# A minibinder for an ABM domain-containing protein: edits around a proline and a lysine

Let's begin with a proline. It sits near the end of a helix on the target, an ABM domain-containing protein from Microbulbifer, with a leucine and a methionine close by. Together they make a greasy patch. Not far off, a lysine offers a positive charge, and a loop carries an aspartate.

Target sequence: MIYVLIEREIAPDMQSNYEQAARKLLNHAYRTVGFIEGQTYTAKENPLRRFTLSKWQSDLHWEHWYTSEERRGQMALLKPMLKEDERITILEAASE

The binder was a 63-residue minibinder, and this was its first version.

Starting design: MSERERVRAIIRAAEGIEDADESDVEAFAALAERYRREGDEELARELEELLEALRRRIEERRQ

Computed backbone of the complex, before any changes:
Amino acid sequence: MIYVLIEREIAPDMQSNYEQAARKLLNHAYRTVGFIEGQTYTAKENPLRRFTLSKWQSDLHWEHWYTSEERRGQMALLKPMLKEDERITILEAASE
Amino acid sequence: MSERERVRAIIRAAEGIEDADESDVEAFAALAERYRREGDEELARELEELLEALRRRIEERRQ
């Protein structure tokens, strides 16, 4: 079981278009085998910074989604709406 | 990347989406209206052409 943190910054004036495209992308992820749950967050001090924390059954399930043609197609629309490339961090439970 | 380059990249990406739906149309319509209001007639026209193509694609898929 793993968590995936995705950090994005929306390009100026693209918030409405981003939200629509991101919602559609998230709907595809929800239907993907191995997806468990996800939540999206906004930085309180910068509304253009978005964070998605998702939970997946395994690295392999995440990688299959990440490299899927379905995700690639949706990301082709989303990527130009970003100020810079998204940052992805793969996480697992810490022993704390 | 300039704003014009960004919008044109979005248009090209949207032309490649096979499963476009009404929510995509609404989002691009809002963007076209914004550029029309700001006086960028060229970008507004390009977005309006995309909108026409998307609406036709959606209608054809229902038949």

The proline is the target's Pro80, its neighbors are Leu77 and Met81, the lysine is Lys24 and the loop aspartate is Asp13. In the starting model, the binder's first helix laid Ala9 and Ile10 against Pro80, while Arg6 reached the backbone of Pro80 and Leu82. Asp21, in the loop after that helix, and Asp24, in the second helix, paired with Lys24. Arg34 paired with Asp13.

All the structures and outcomes here were computed, not measured, so whether any of these designs really binds is unknown. Each trial was compared with the parent, the best design so far.

## Trial 1: E3I/A27M

These edits put larger, uncharged side chains on the binder's first and second helices. Together they were predicted to be beneficial, and the pair became the parent. Glu3 had sat near the target's Asp13, like charge facing like; Ile3 packed against Asp13 and Met14 instead. Ala27 had touched Gln20 and made a backbone hydrogen bond to Asn17, whereas Met27 packed on Asn17, Gln20 and Met81. Relief of repulsion and added greasy contact may both have helped, but the trial can't divide the credit.

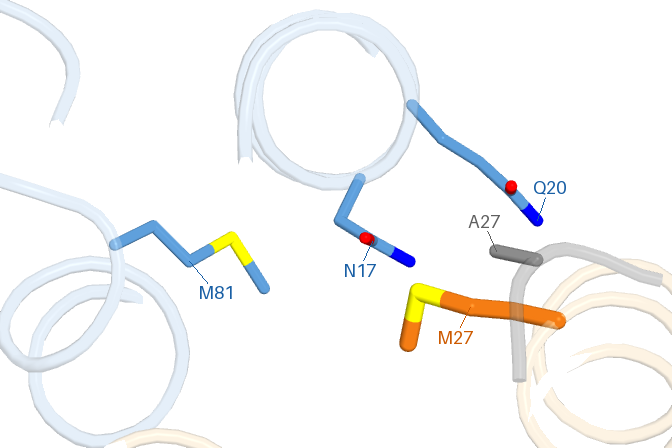
A27M in close-up, with the old side chain in gray, the new one in orange and the target's Asn17, Gln20 and Met81 in blue. Here and below, any dashes link polar atoms that lie close in one sampled model; a bond that most other predictions lack is treated as absent in the text.

## Trial 2: A13L

Here a small residue on the first helix, resting on the target's Ala76 and Leu77, was enlarged. The edit was predicted to be strongly deleterious, and the parent stayed. With Leu13, the model no longer settled on a reliable way of docking. Perhaps the space beside Ala76 and Leu77 was too tight for the larger side chain.

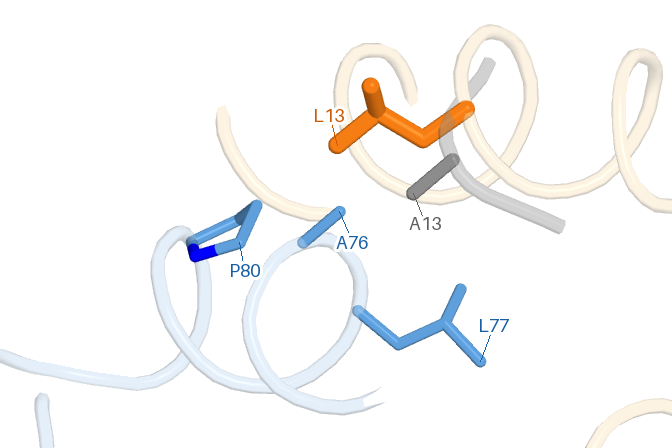
A13L in close-up, with the target's Ala76, Leu77 and Pro80.

## Trial 3: I17L

In the binder's loop, one greasy residue replaced another of the same size. This edit was predicted to be beneficial and was carried forward. Ile17 had packed on the target's Leu77; Leu17 made only light contact with Gly73, Gln74 and Leu77. Those contacts look thinner, if anything, so they don't explain the gain.

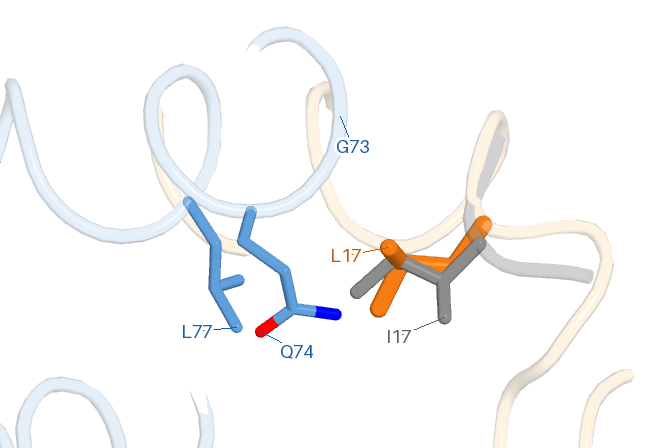
I17L in close-up, with the target's Gly73, Gln74 and Leu77.

## Trial 4: R6F

Now a charged residue on the first helix gave way to an aromatic one. The prediction was strongly deleterious, so the parent stood. Arg6 had packed on the target's Ala11 and Met14, and its side chain had hydrogen-bonded to the backbone of Pro80 and Leu82. Phe6 left no dependable pose to read. Phenylalanine can't make those hydrogen bonds, which is a likely reason for the loss.

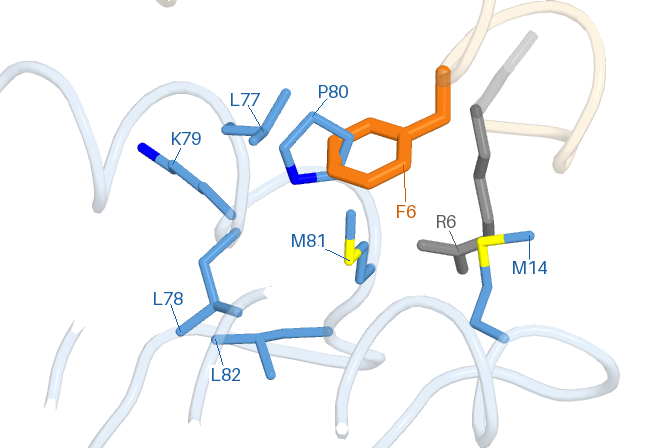
R6F, laid onto the earlier design's pose, with the target's Met14, Leu77, Leu78, Lys79, Pro80, Met81 and Leu82.

## Trial 5: I3S/I10V

Both edits trimmed greasy residues on the first helix. The pair was predicted to be deleterious, plainly though not drastically, and was set aside. Ser3 exchanged packing on the target's Asp13 and Met14 for a hydrogen bond to Asp13. Val10 still packed on Pro80 and Met81, as Ile10 had. Elsewhere, Arg34 gained a hydrogen bond to the backbone of Asp13, and Ser23 lost its backbone hydrogen bond to Gln20. Less greasy surface may have been the cost, but which edit mattered more is unknown.

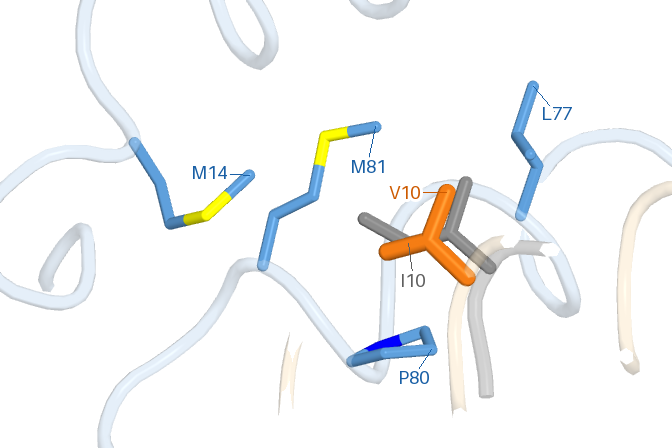
I10V in close-up, with the target's Met14, Leu77, Pro80 and Met81.

## Trial 6: A13L/D19E

Leucine returned at position 13, this time with a longer acid in the loop. The combination was predicted to be strongly deleterious; the parent held. Ala13 had packed on the target's Ala76 and Leu77, while Asp19 had only brushed Lys24, His28 and Gln74. No trustworthy pose emerged for the pair. Crowding at position 13 could again be responsible, though this trial alone can't clear D19E.

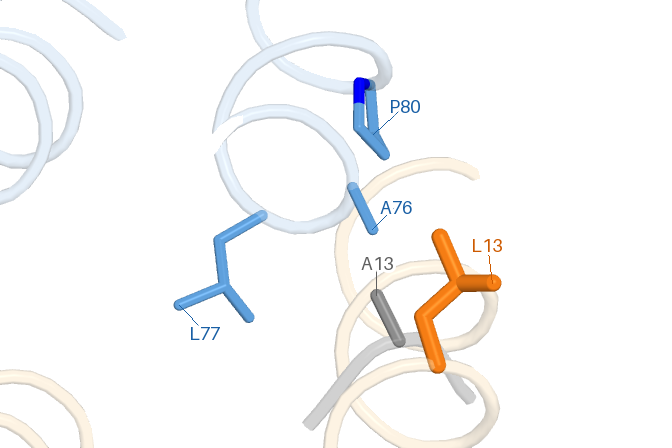
A13L in close-up, with the target's Ala76, Leu77 and Pro80.

## Trial 7: I10L

Position 10 faces the greasy patch, and here its side chain changed shape but not size. The edit was predicted to be neutral, and the parent was kept. Leu10 held the target's Pro80 and Met81 and added Leu77, which the binder's Leu17 now packed on as well. The extra contacts brought no predicted gain, and the model doesn't show why.

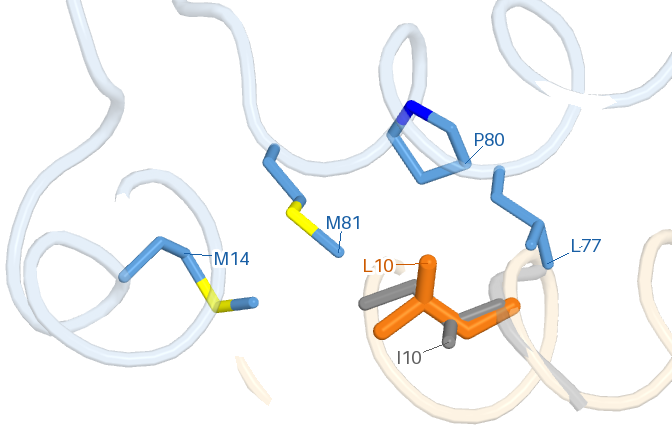
I10L in close-up, with the target's Met14, Leu77, Pro80 and Met81.

## Trial 8: I10M

The same position then received a longer, unbranched side chain. This edit was predicted to be beneficial, and Met10 entered the parent. It packed on the target's Leu77, Pro80 and Met81, the same three residues that Leu10 had reached. Arg6 also gained packing on Pro80 and Met27 on Leu77, although Asp19 now sat near Glu70, a like charge. Methionine's flexibility may have suited the patch, but the contacts at position 10 don't separate it from leucine.

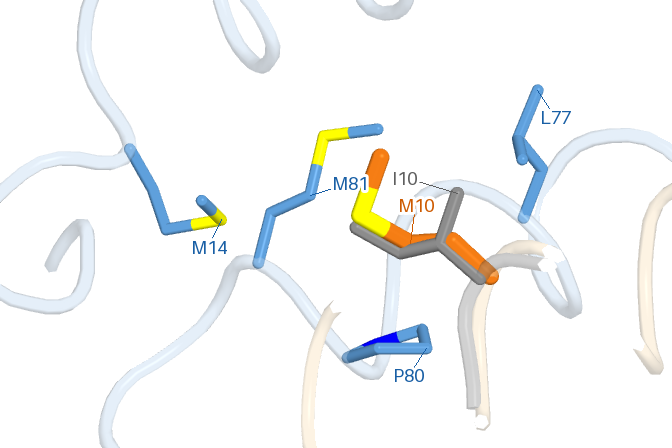
I10M in close-up, with the target's Met14, Leu77, Pro80 and Met81.

## Trial 9: A9L

One residue earlier, a small side chain was enlarged. The edit was predicted to be neutral and wasn't adopted. Ala9 had packed on the target's Pro80, and Leu9 did the same. The added bulk seems to have found no new partner there.

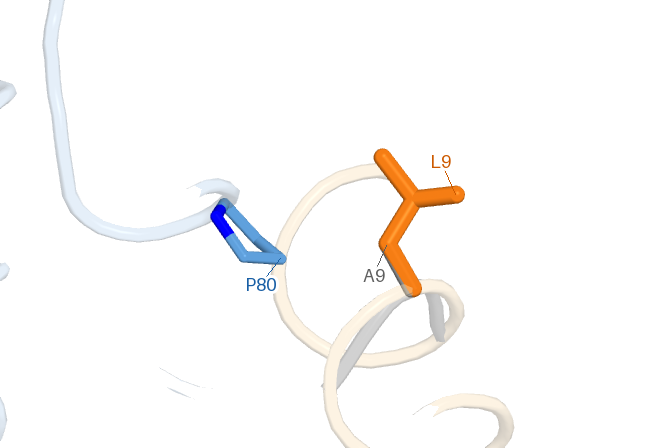
A9L in close-up, with the target's Pro80.

## Trial 10: L17Y/F28Y

Two tyrosines went in, one in the loop and one on the second helix. Together they were predicted to be strongly deleterious, leaving the parent unchanged. Tyr17 kept the target's Gly73, added Leu77 and hydrogen-bonded to Gln74. Phe28 had packed on Leu77, but Tyr28 hardly met it. Arg6 lost Met14, Met10 lost Leu77, and the like-charge approach of Asp19 to Glu70 disappeared. The weakened greasy contact may have outweighed the new hydrogen bond, though neither tyrosine was tested alone.

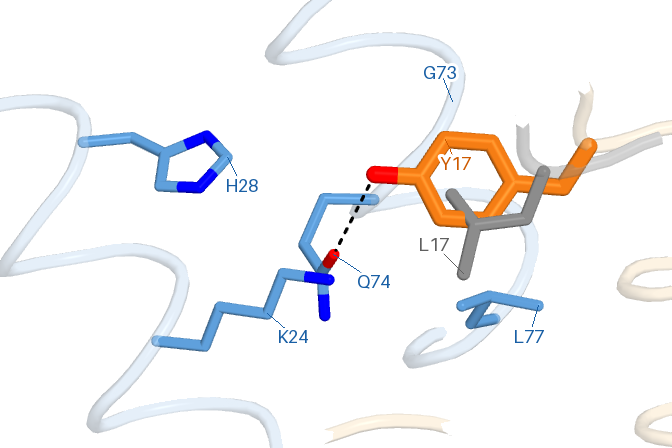
L17Y in close-up, with the target's Lys24, His28, Gly73, Gln74 and Leu77.

## Trial 11: A13L

The leucine edit came back by itself, now beside Met10. Once more it was predicted to be strongly deleterious, and Ala13 stayed in the parent. The alanine's packing on the target's Ala76 and Leu77 gave way to a model without a reliable pose. Limited room remains a plausible reason.

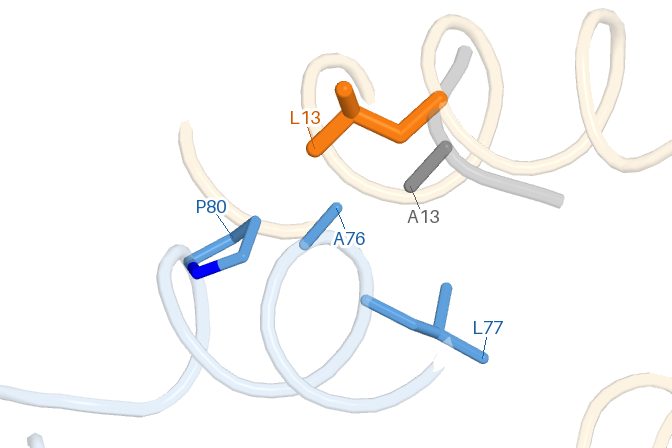
A13L in close-up, with the target's Ala76, Leu77 and Pro80.

## Trial 12: M10T

At position 10, a long greasy side chain became a short one with a hydroxyl. The predicted effect was strongly deleterious; Met10 remained. Thr10 kept the target's Leu77 but lost Pro80 and Met81. Leu31 picked up packing on Asn17, and Asp19 moved out of Glu70's reach. Threonine was probably too short and too polar for this patch.

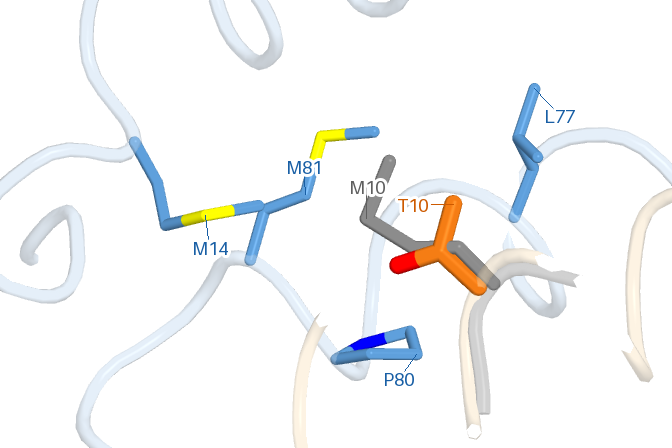
M10T in close-up, with the target's Met14, Leu77, Pro80 and Met81.

## Trial 13: R6M

Arg6 was edited again, this time to a flexible, uncharged residue. This was predicted to be strongly deleterious, so the arginine stayed. In the parent it packed on the target's Ala11, Met14 and Pro80 and hydrogen-bonded to the backbone of Pro80 and Leu82. Met6 gave no pose worth interpreting. Like phenylalanine, methionine can't replace those hydrogen bonds.

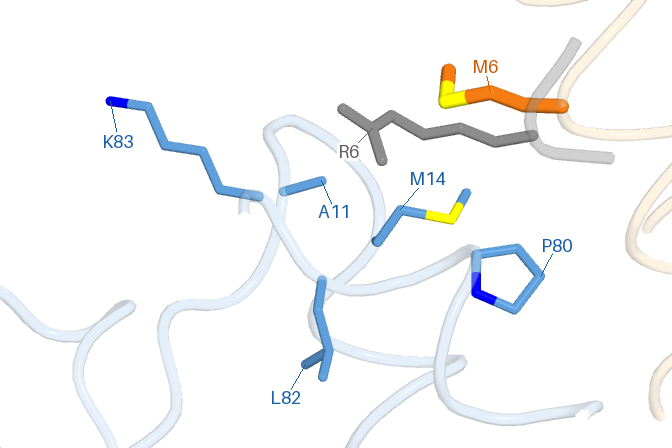
R6M, laid onto the earlier design's pose, with the target's Ala11, Met14, Pro80, Leu82 and Lys83.

## Trial 14: E26Q/F28Y

Both edits lay on the second helix, one removing a charge and the other adding a hydroxyl. As a pair they were predicted to be strongly deleterious, and the parent survived. Glu26 had only grazed the target's Gln20, and Gln26 kept no lasting contact. Phe28's packing on Leu77 again shrank to a light touch with Tyr28. A polar group beside greasy Leu77 may be unwelcome, but the pairing leaves that unproven.

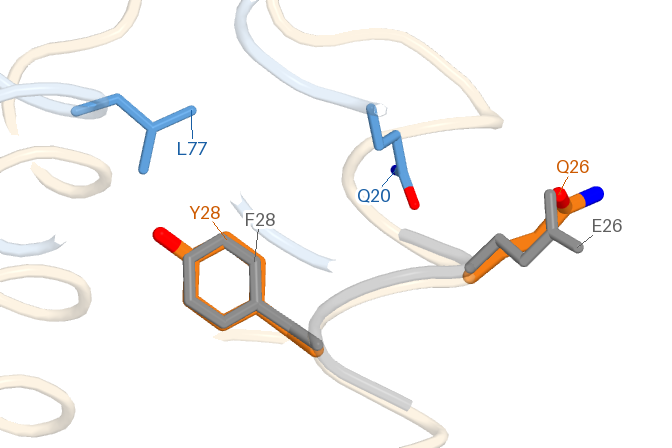
F28Y and E26Q in close-up, with the target's Gln20 and Leu77.

## Trial 15: M27Y

Here an aromatic residue replaced Met27. The edit was predicted to be strongly deleterious and wasn't carried forward. Met27 had packed on the target's Asn17, Gln20, Leu77 and Met81. Tyr27 packed on Gln20 and Ala21, and its side chain hydrogen-bonded to the backbone of Asn17. Arg34 gained hydrogen bonds to Ser16 and Asn17, but Ile3 lost Met14 and Met10 lost Leu77. The new polar contacts apparently didn't repay the lost greasy ones.

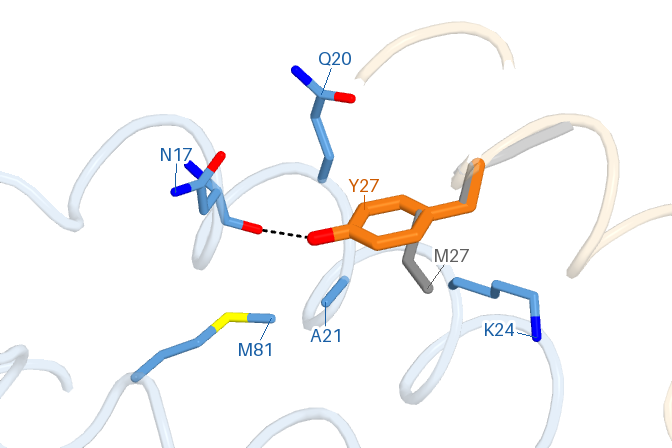
M27Y, with the old binder laid onto the new pose and the target's Asn17, Gln20, Ala21, Lys24 and Met81.

## Trial 16: L17N/D24N

Asparagine went into the loop and onto the second helix. The pair was predicted to be strongly deleterious, and the parent was retained. Asn17 still packed on the target's Gly73. Asp24, however, had formed a salt bridge with Lys24, while Asn24 merely skimmed Leu77. Asp21's salt bridge with Lys24 vanished too, as did Ser23's backbone hydrogen bond to Gln20. Lost charge pairing is a reasonable suspect, though L17N may have contributed.

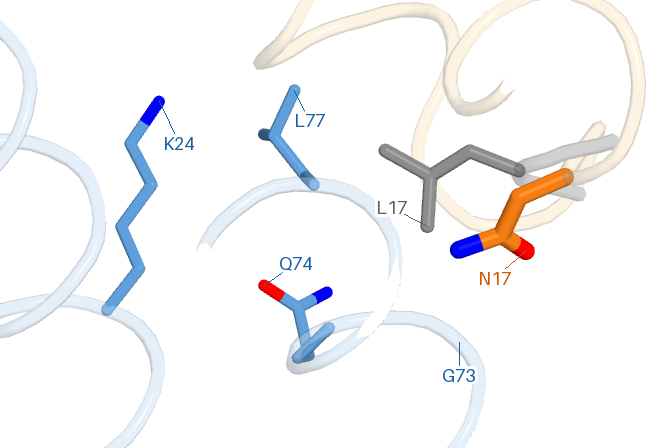
L17N in close-up, with the target's Lys24, Gly73, Gln74 and Leu77.

## Trial 17: D24E/L31N

This time the acid at position 24 was lengthened, and a greasy residue further along the second helix became polar. Together the edits were predicted to be beneficial, and both joined the parent. Glu24 kept the salt bridge with the target's Lys24 and also packed on it. Leu31 had scarcely touched Asn17; Asn31 hydrogen-bonded to it. Met10 gained Asn17, while Ile3 lost Met14 and Ser23 its backbone hydrogen bond to Gln20. Both new contacts are plausible contributors, with the shares unknown.

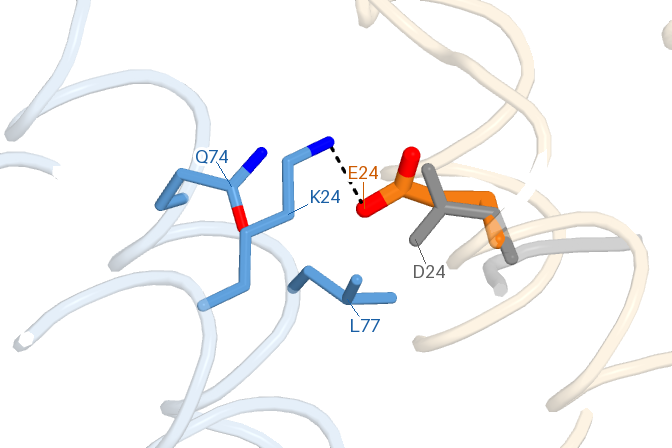
D24E in close-up, with the target's Lys24, Gln74 and Leu77.

## Trial 18: E24Y

Finally, the new glutamate was exchanged for an aromatic residue. The edit was predicted to be strongly deleterious, so Glu24 stayed. Tyr24 packed on the target's Lys24 and Leu77 and hydrogen-bonded to Gln74, but the salt bridge was gone. Without a negative charge, tyrosine couldn't replace it, and that probably cost more than the new contacts returned.

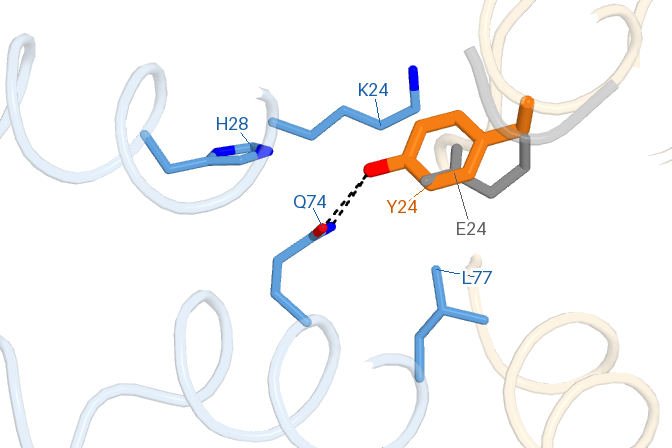
E24Y in close-up, with the target's Lys24, His28, Gln74 and Leu77.

## The best design

The parent left standing was the product of trial 17, carrying E3I/I10M/I17L/D24E/A27M/L31N. It was predicted to be a large improvement on the starting design, with a confidently modelled interface.

Final design: MSIRERVRAMIRAAEGLEDADESEVEMFAANAERYRREGDEELARELEELLEALRRRIEERRQ

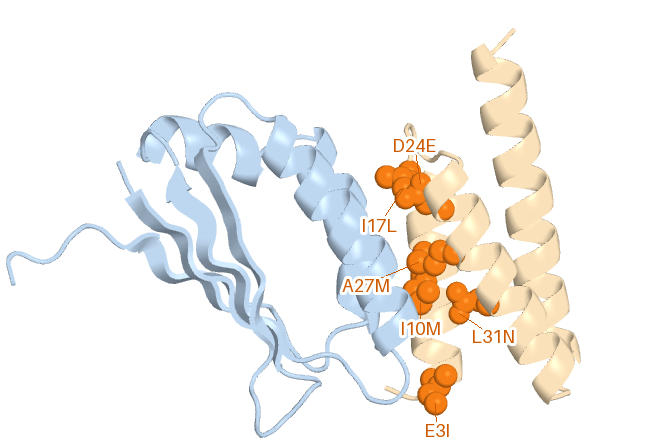
The whole final complex, with the target in pale blue, the binder in pale orange and the side chains that differ from the start as orange spheres.

## What this target wants from a binder

The predictions favor a greasy center with charged and polar contacts around it. Against Leu77, Pro80 and Met81, binder position 10 did best with methionine; isoleucine and leucine were about equal, and threonine fared far worse. Position 27 favored methionine over tyrosine. Phe28 is worth keeping, with some doubt, since tyrosine there was only tried alongside other edits.

Arg6 should stay: neither phenylalanine nor methionine could supply its hydrogen bonds to the target's backbone. Near Lys24, the predictions favor an acid at position 24. Glutamate looks preferable to aspartate, but it arrived together with Asn31, whose own value is unsettled.

Size matters as well. Position 13 should remain alanine, because leucine failed in every trial, while position 9 tolerated either. In the loop, leucine at 17 was favored over isoleucine for reasons the contacts don't show; tyrosine and asparagine were tested there only in pairs. At position 3, near Asp13, an uncharged isoleucine seems a better choice than glutamate, though that edit too was never isolated.

What to avoid, then, is bulk at position 13, loss of the arginine at 6, loss of the acid at 24, and trading greasy contact at 10 or 27 for a hydrogen bond or two.